The site on this HeH/LEM domain-containing protein poses a mixed chemical problem: a binder must satisfy exposed backbone groups along a strand, cover aliphatic and aromatic side chains, and accommodate the charges and histidines around them. All structures and binding effects described here are computed rather than measured.

The target sequence is MSKNVTVEVIEEFIGKVEEHHYHIGDTFETTEERSNQLTGENDYGRAFVKVVKVIEVAEQIEKLTVPQIKEKLDKAGISYDKKAPKDKLLELLQEAEA

The starting design, a 65-residue minibinder, is SMSIEDVIIKFIKEKPGGSINFKKFKKKIREIFDQFPDPIPASDPKFIKELKELLKELEKEEKKQ

Predicted starting complex, target first:
Amino acid sequence: MSKNVTVEVIEEFIGKVEEHHYHIGDTFETTEERSNQLTGENDYGRAFVKVVKVIEVAEQIEKLTVPQIKEKLDKAGISYDKKAPKDKLLELLQEAEA
Amino acid sequence: SMSIEDVIIKFIKEKPGGSINFKKFKKKIREIFDQFPDPIPASDPKFIKELKELLKELEKEEKKQ
């Protein structure tokens, strides 16, 4: 799972998953699943963090077919080798989105 | 990456008297961590009590040496 959520600590805690002692005001990146646990899906029923930022993730790009990648590159006006392998086309698309 | 026991040792060292040798008590630290569901609230009174009791035991063992 990708780390697409930035959270800010609002209650000091020790995260067994992160293996780290967090202090109020700390920020870190984590997964959506972990952010849900830290905001309320835990045995304490309360938030230890607040969500600051969520990035809709490029994991859906990895599931794209070659024609779909080419369509997106075409719409972005990006030149590419029509015979390029999927990995190269994905690299171009990801660089354009950065 | 640090083990969960190393995180506890680091946390305990933030308290006065932080020269204690925790190698002997690594198992006991793990047992304390296992009593508390993730994430462990750092200010939980039960958690702090367990840590303080462990520190007293460690200090007592050091005096015997």

Initially, binder Val7 and Phe11 in the first helix rest against target His21, and Phe33 in the second covers target Ile14 and Lys16. In the following loop, Asp38 forms a salt bridge with target Arg34, Pro39 sits among target Phe13, Leu38, Asn42 and Phe48, and Ile40 and Ala42 pair with the backbone of target Ile14 and Glu12. Each step makes replacements in the best binder so far, called the parent sequence, and is judged against it.

Step 1, p.Gly18Val + p.Ile40Val, is predicted to be beneficial. Binder Val40 keeps the backbone hydrogen bond to target Ile14 but gives up contact with Lys16, while loop position 18 has no persistent target contact before or after. Valine may restrain the loop at 18 or fit better at 40, but the contacts do not settle this. Both replacements enter the parent sequence.

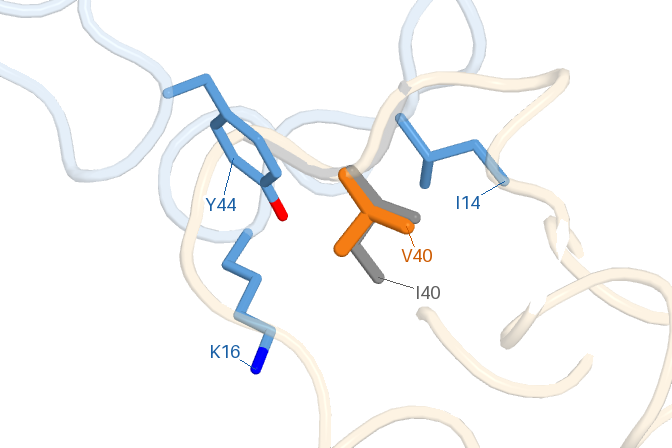
The p.Ile40Val replacement beside target Ile14, Lys16 and Tyr44, with the old side chain gray, the new one orange and target residues blue. The close-ups each come from a single predicted structure, whose polar contacts are dashed; some don't hold up in repeat predictions, and the text doesn't count them.

With p.Ile8Val + p.Ala42Thr in step 2, predicted affinity rises. Binder Thr42 retains the backbone pairing, adds hydrogen bonds to target Glu12 and His21, and lies against Phe13, Ile14 and His21. Its hydroxyl and methyl groups plausibly suit this partly polar patch, although Val8, now grazing target Ile14 from the first helix, may contribute. Binder Phe11 and Phe47 lose contact with Ile14. Both replacements are carried forward.

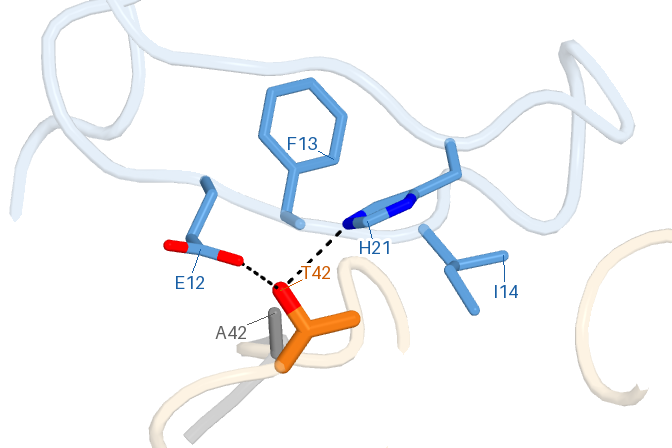
The p.Ala42Thr replacement with target Glu12, Phe13, Ile14 and His21.

Step 3, p.Glu14Ser + p.Lys49Glu, is predicted to be neutral. Serine loses the hydrogen bond from binder Glu14 to target His23, suggesting that this bond is dispensable. Position 49, in the third helix, engages the target with neither charge. The parent sequence stands.

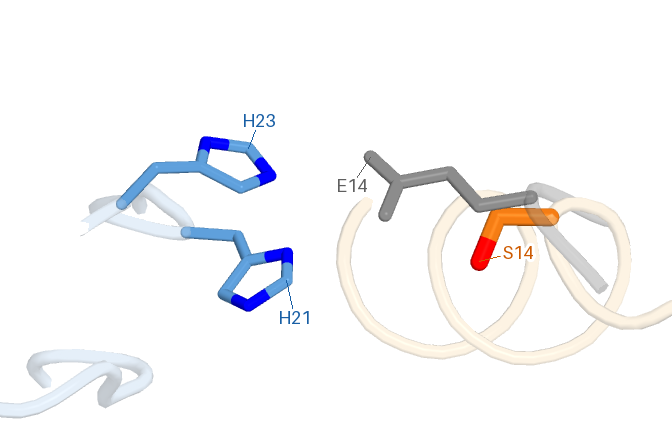
The p.Glu14Ser replacement near target His21 and His23.

In step 4, p.Val18Gly + p.Val40Ile is predicted to bind more weakly. This reverses step 1, and binder Ile40 regains its contact with target Lys16, so an added contact need not mean a better design. The valines stay, their separate contributions still unresolved.

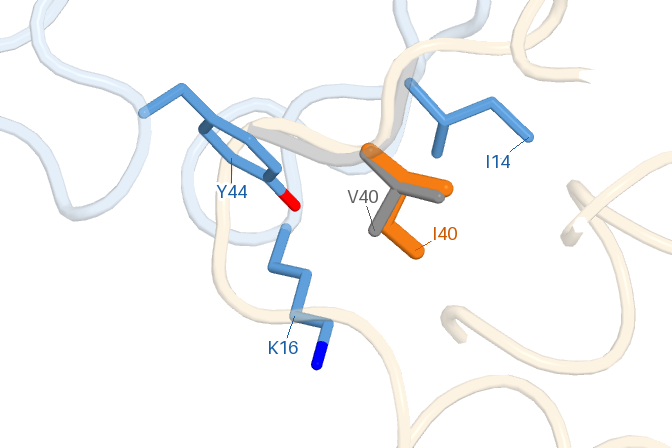
The p.Val40Ile replacement with target Ile14, Lys16 and Tyr44.

Step 5 introduces p.Pro16Phe + p.Asp34Asn, and predicted affinity rises. Binder position 16 makes no lasting target contact in either form, Asn34 only brushes target Lys16 as aspartate does, and binder Thr42 loses its hydrogen bond to target His21. The contacts do not explain the gain, though removing a proline might steady the first helix. Both replacements join the parent sequence.

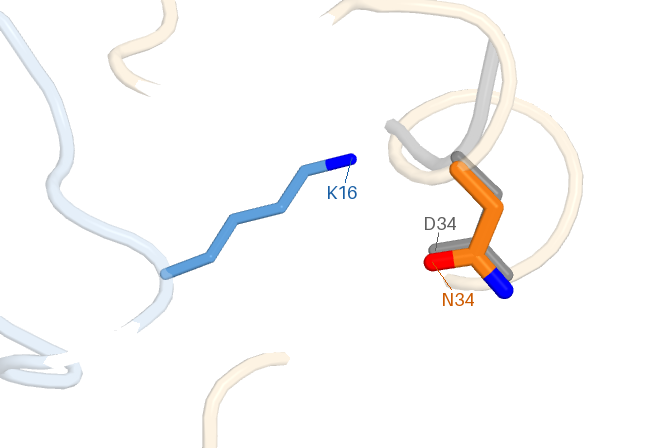
The p.Asp34Asn replacement beside target Lys16.

Step 6, p.Val7Phe + p.Asp38Arg, is predicted to be strongly deleterious. In the parent sequence, Val7 nestles among target Ile14, Glu19, His20 and His21, while Asp38 bonds to the backbone of target Lys16 and pairs with Arg34. The variant cannot be placed reliably, so its contacts are unknown. Crowding at 7 and charge repulsion at 38 are both plausible, and neither replacement is kept.

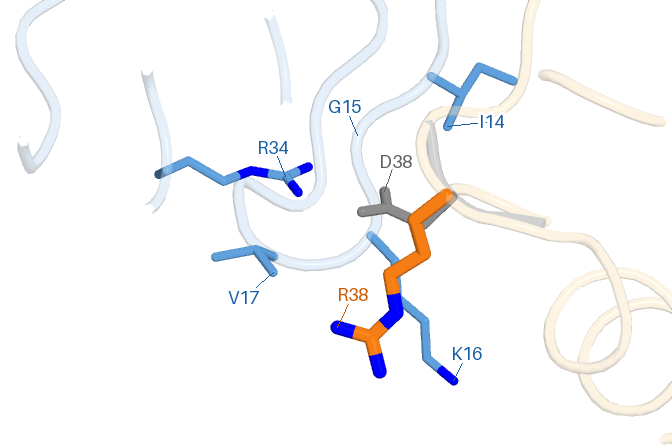
The p.Asp38Arg replacement with target Ile14, Gly15, Lys16, Val17 and Arg34.

For p.Val7Leu + p.Pro39Phe in step 7, predicted affinity falls. Binder Leu7 holds target Glu19 and His20 but loses Ile14 and His21. Phe39 meets the same neighbors as proline and gains a backbone hydrogen bond to target Tyr44, while binder Pro37 loses its own. The larger side chains may unseat the helix, the loop or both, and the pair is dropped.

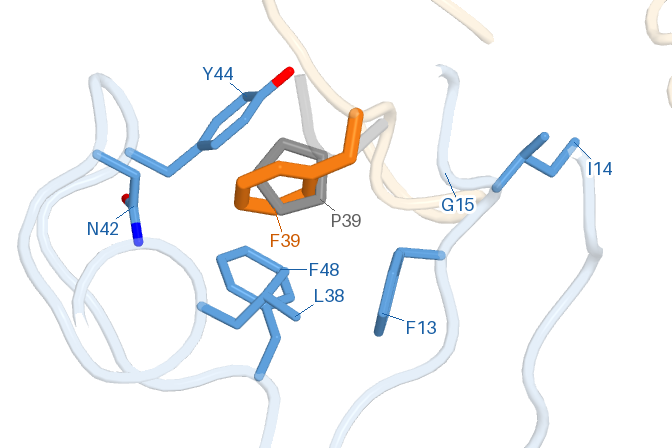
The p.Pro39Phe replacement among target Phe13, Leu38, Asn42, Tyr44 and Phe48.

Step 8, p.Phe11Tyr + p.Asn34Tyr, leaves predicted affinity about level. Binder Tyr11 rests on target His21 as phenylalanine does, suggesting that either ring serves. Tyr34 makes fuller contact with target Lys16, and binder Thr42 and Ser43 gain hydrogen bonds to target His21 and Glu12, without evident net benefit. The parent sequence is unchanged.

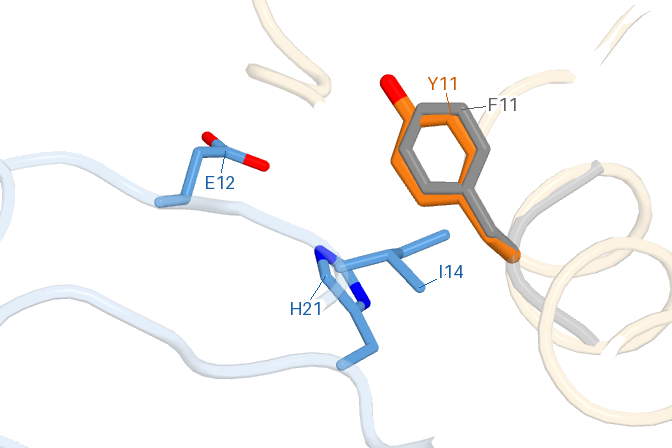
The p.Phe11Tyr replacement near target Glu12, Ile14 and His21.

In step 9, p.Phe11Leu + p.Pro39Ile is predicted to bind much more weakly. Binder Leu11 only skims target Ile14 and His21. Ile39 keeps proline's neighbors, but the backbone bond to target Tyr44 again shifts from binder position 37 to 39, and the contacts of Asp38 rearrange. Losing the aromatic face, proline's rigidity or both could be responsible. Neither replacement is retained.

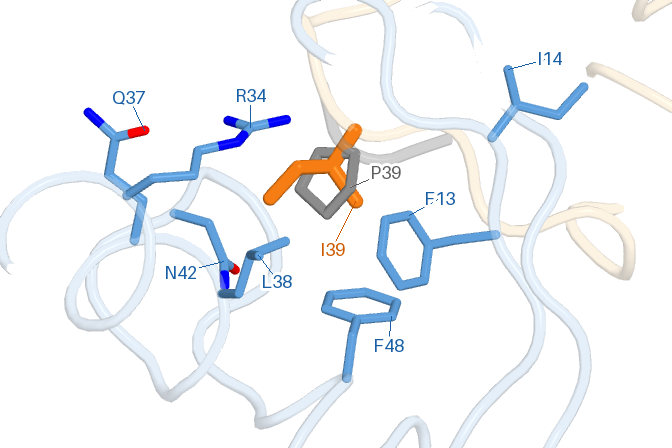
The p.Pro39Ile replacement among target Phe13, Arg34, Leu38, Asn42 and Phe48.

Step 10 makes p.Val40Ala + p.Pro41Ile, and predicted affinity falls steeply. Binder Ala40 still pairs with target Ile14, and Ile41 still covers target Tyr44 and Phe48. However, the flanking backbone bonds from binder Pro37 to target Tyr44 and from binder Thr42 to target Glu12 disappear. Valine and proline, which are kept, may together hold the loop in a shape that aligns those bonds.

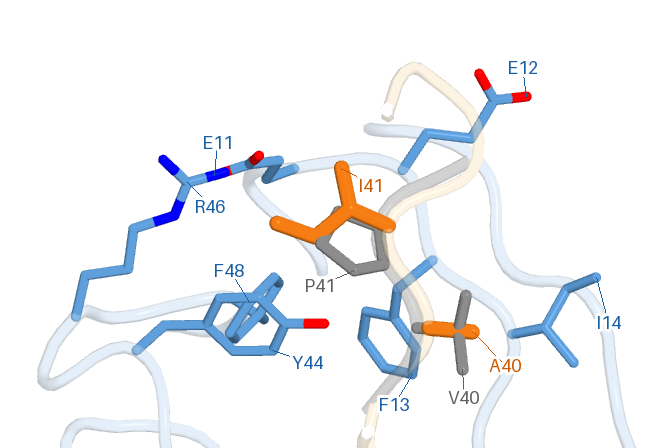
The p.Val40Ala + p.Pro41Ile replacements with target Glu12, Phe13, Ile14, Tyr44 and Phe48.

Step 11, p.Asn34Asp + p.Leu55Val, is predicted to be neutral and is not adopted. Binder position 34 stays in marginal contact with target Lys16, and position 55 in the third helix remains outside the interface. This hints that Phe16 matters more than Asn34 in step 5, although no variant isolates it.

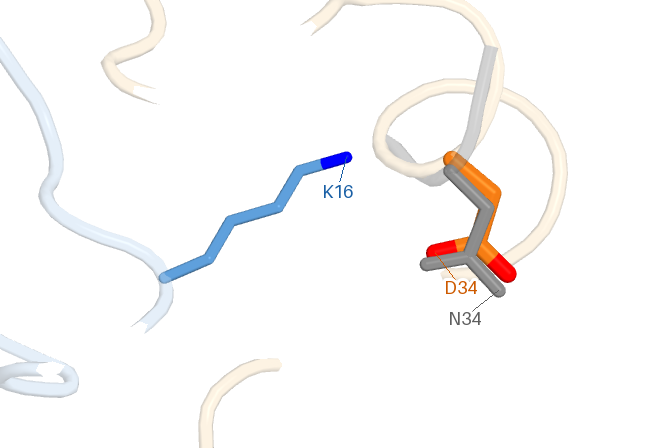
The p.Asn34Asp replacement beside target Lys16.

In step 12, p.Val7Phe + p.Phe36Asp is predicted to be strongly deleterious. Binder Phe7 lacks valine's contact with target His21. Asp36 preserves the backbone bond to target Lys16, but binder Phe33 leaves target Ile14 and Pro37 loses its bond to target Tyr44. The new ring may be too bulky, or a charge at 36 may remove hydrophobic support for the loop. Both are discarded.

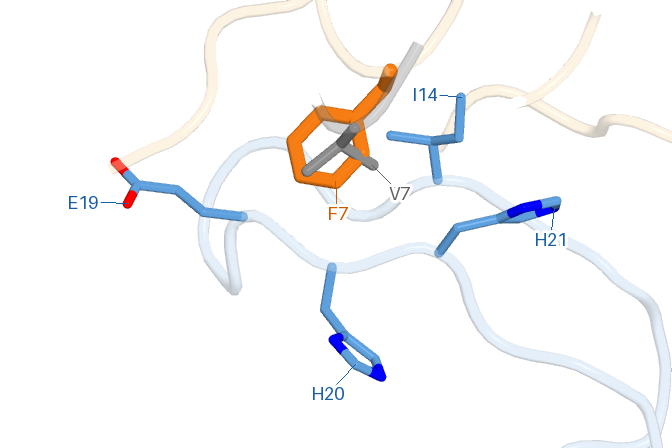
The p.Val7Phe replacement among target Ile14, Glu19, His20 and His21.

With p.Phe11Ser + p.Pro39Trp in step 13, predicted affinity falls sharply. Binder Ser11 touches and hydrogen-bonds to target His21, but offers no aromatic surface. Trp39 reaches further than proline, to target Arg34 and Gln37, while binder Pro37 loses its contact with target Asp43 and its bond to Tyr44. The wider reach may come at the expense of loop fit, and the parent sequence stays.

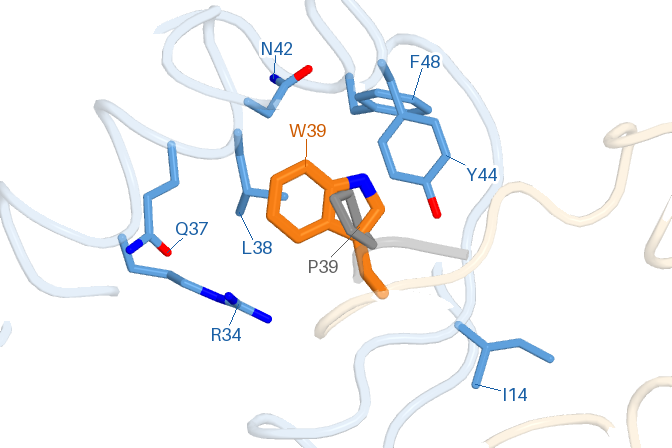
The p.Pro39Trp replacement with target Arg34, Gln37, Leu38, Asn42, Tyr44 and Phe48.

Step 14, p.Phe11Tyr + p.Pro39Phe, is predicted to bind more weakly and is set aside. Binder Tyr11 keeps target His21 and adds Ile14, which binder Val7 loses. Phe39 occupies proline's pocket and again takes over the bond from Pro37 to target Tyr44. Since Tyr11 appears tolerated in step 8, suspicion falls mainly on Phe39.

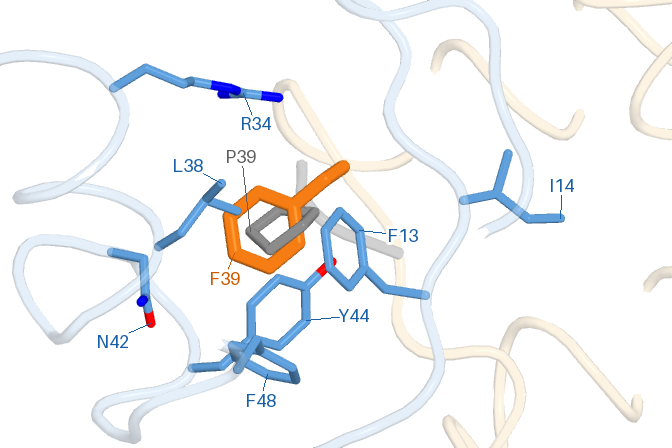
The p.Pro39Phe replacement beside target Phe13, Arg34, Leu38, Tyr44 and Phe48.

For step 15, p.Met2Lys + p.Val40Met is predicted to be deleterious. Binder position 2 loses a faint contact with target Glu19. Met40 keeps its backbone pairing and adds side-chain contact with target Ile14, but target Tyr44 loses its bond to binder Pro37 and its contact with Pro39. Flexible methionine may support the loop less well than branched valine. Neither replacement goes forward.

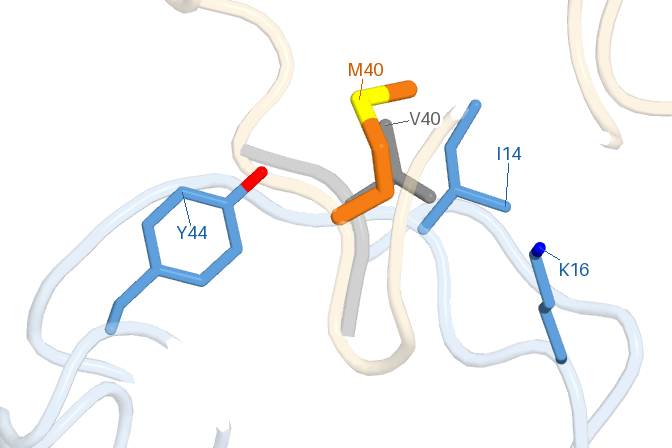
The p.Val40Met replacement with target Ile14, Lys16 and Tyr44.

Step 16 brings p.Val8Ala + p.Glu14Ile, and predicted affinity falls. Binder Ala8 still grazes target Ile14, while isoleucine at binder position 14 loses glutamate's light contacts with target His21 and His23. Binder Ile4 moves from target Glu19 to Lys16 and Val7 leaves target His21, suggesting that the first helix shifts. The pair is not kept.

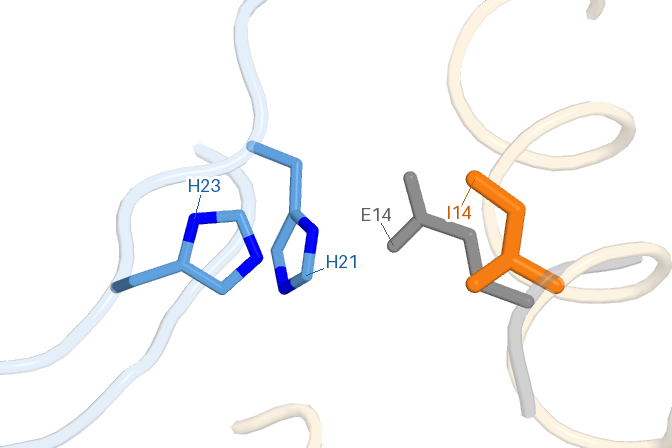
The p.Glu14Ile replacement near target His21 and His23.

The best design overall is the parent sequence from step 5, carrying p.Ile8Val + p.Pro16Phe + p.Gly18Val + p.Asp34Asn + p.Ile40Val + p.Ala42Thr. It is predicted to bind far more tightly than the starting design, with a confidently modelled interface.

Its sequence is SMSIEDVVIKFIKEKFGVSINFKKFKKKIREIFNQFPDPVPTSDPKFIKELKELLKELEKEEKKQ

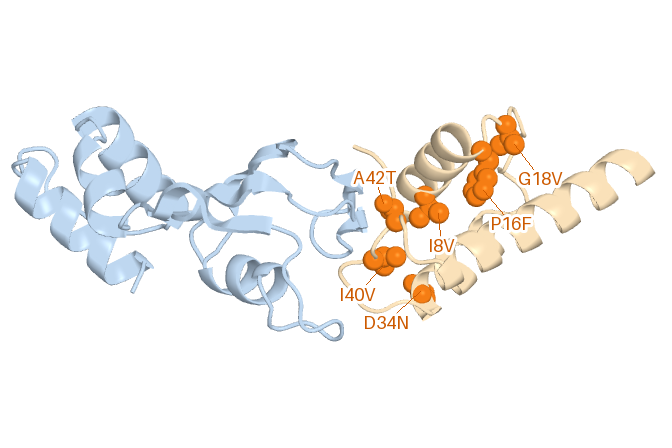
The final complex, with the target pale blue, the binder pale orange and side chains that differ from the start as orange spheres.

Against this target, the predictions favor an interface carried by binder loop 36–42 and helical positions 4, 7, 11 and 33. Because replacements come in pairs, individual preferences remain inferences. In the loop, they point to Pro37 bonded to target Tyr44, an acid at 38 facing target Arg34, prolines at 39 and 41 against the aromatic patch, valine at 40 along the strand, and threonine at 42 beside target Glu12. On the helices, they point to compact valine at 7, an aromatic ring at 11 over target His21, and retained hydrophobic side chains at 4 and 33. Binder Val8, Phe16 and Val18 are worth keeping despite little or no target contact.

The predictions disfavor variants with more bulk at 7 or 39, no ring at 11, a positive charge at 38 or an acid at 36. Above all, they favor preserving the loop's shape over adding contacts: loss of the backbone bond from binder Pro37 to target Tyr44 repeatedly accompanies weaker predicted binding.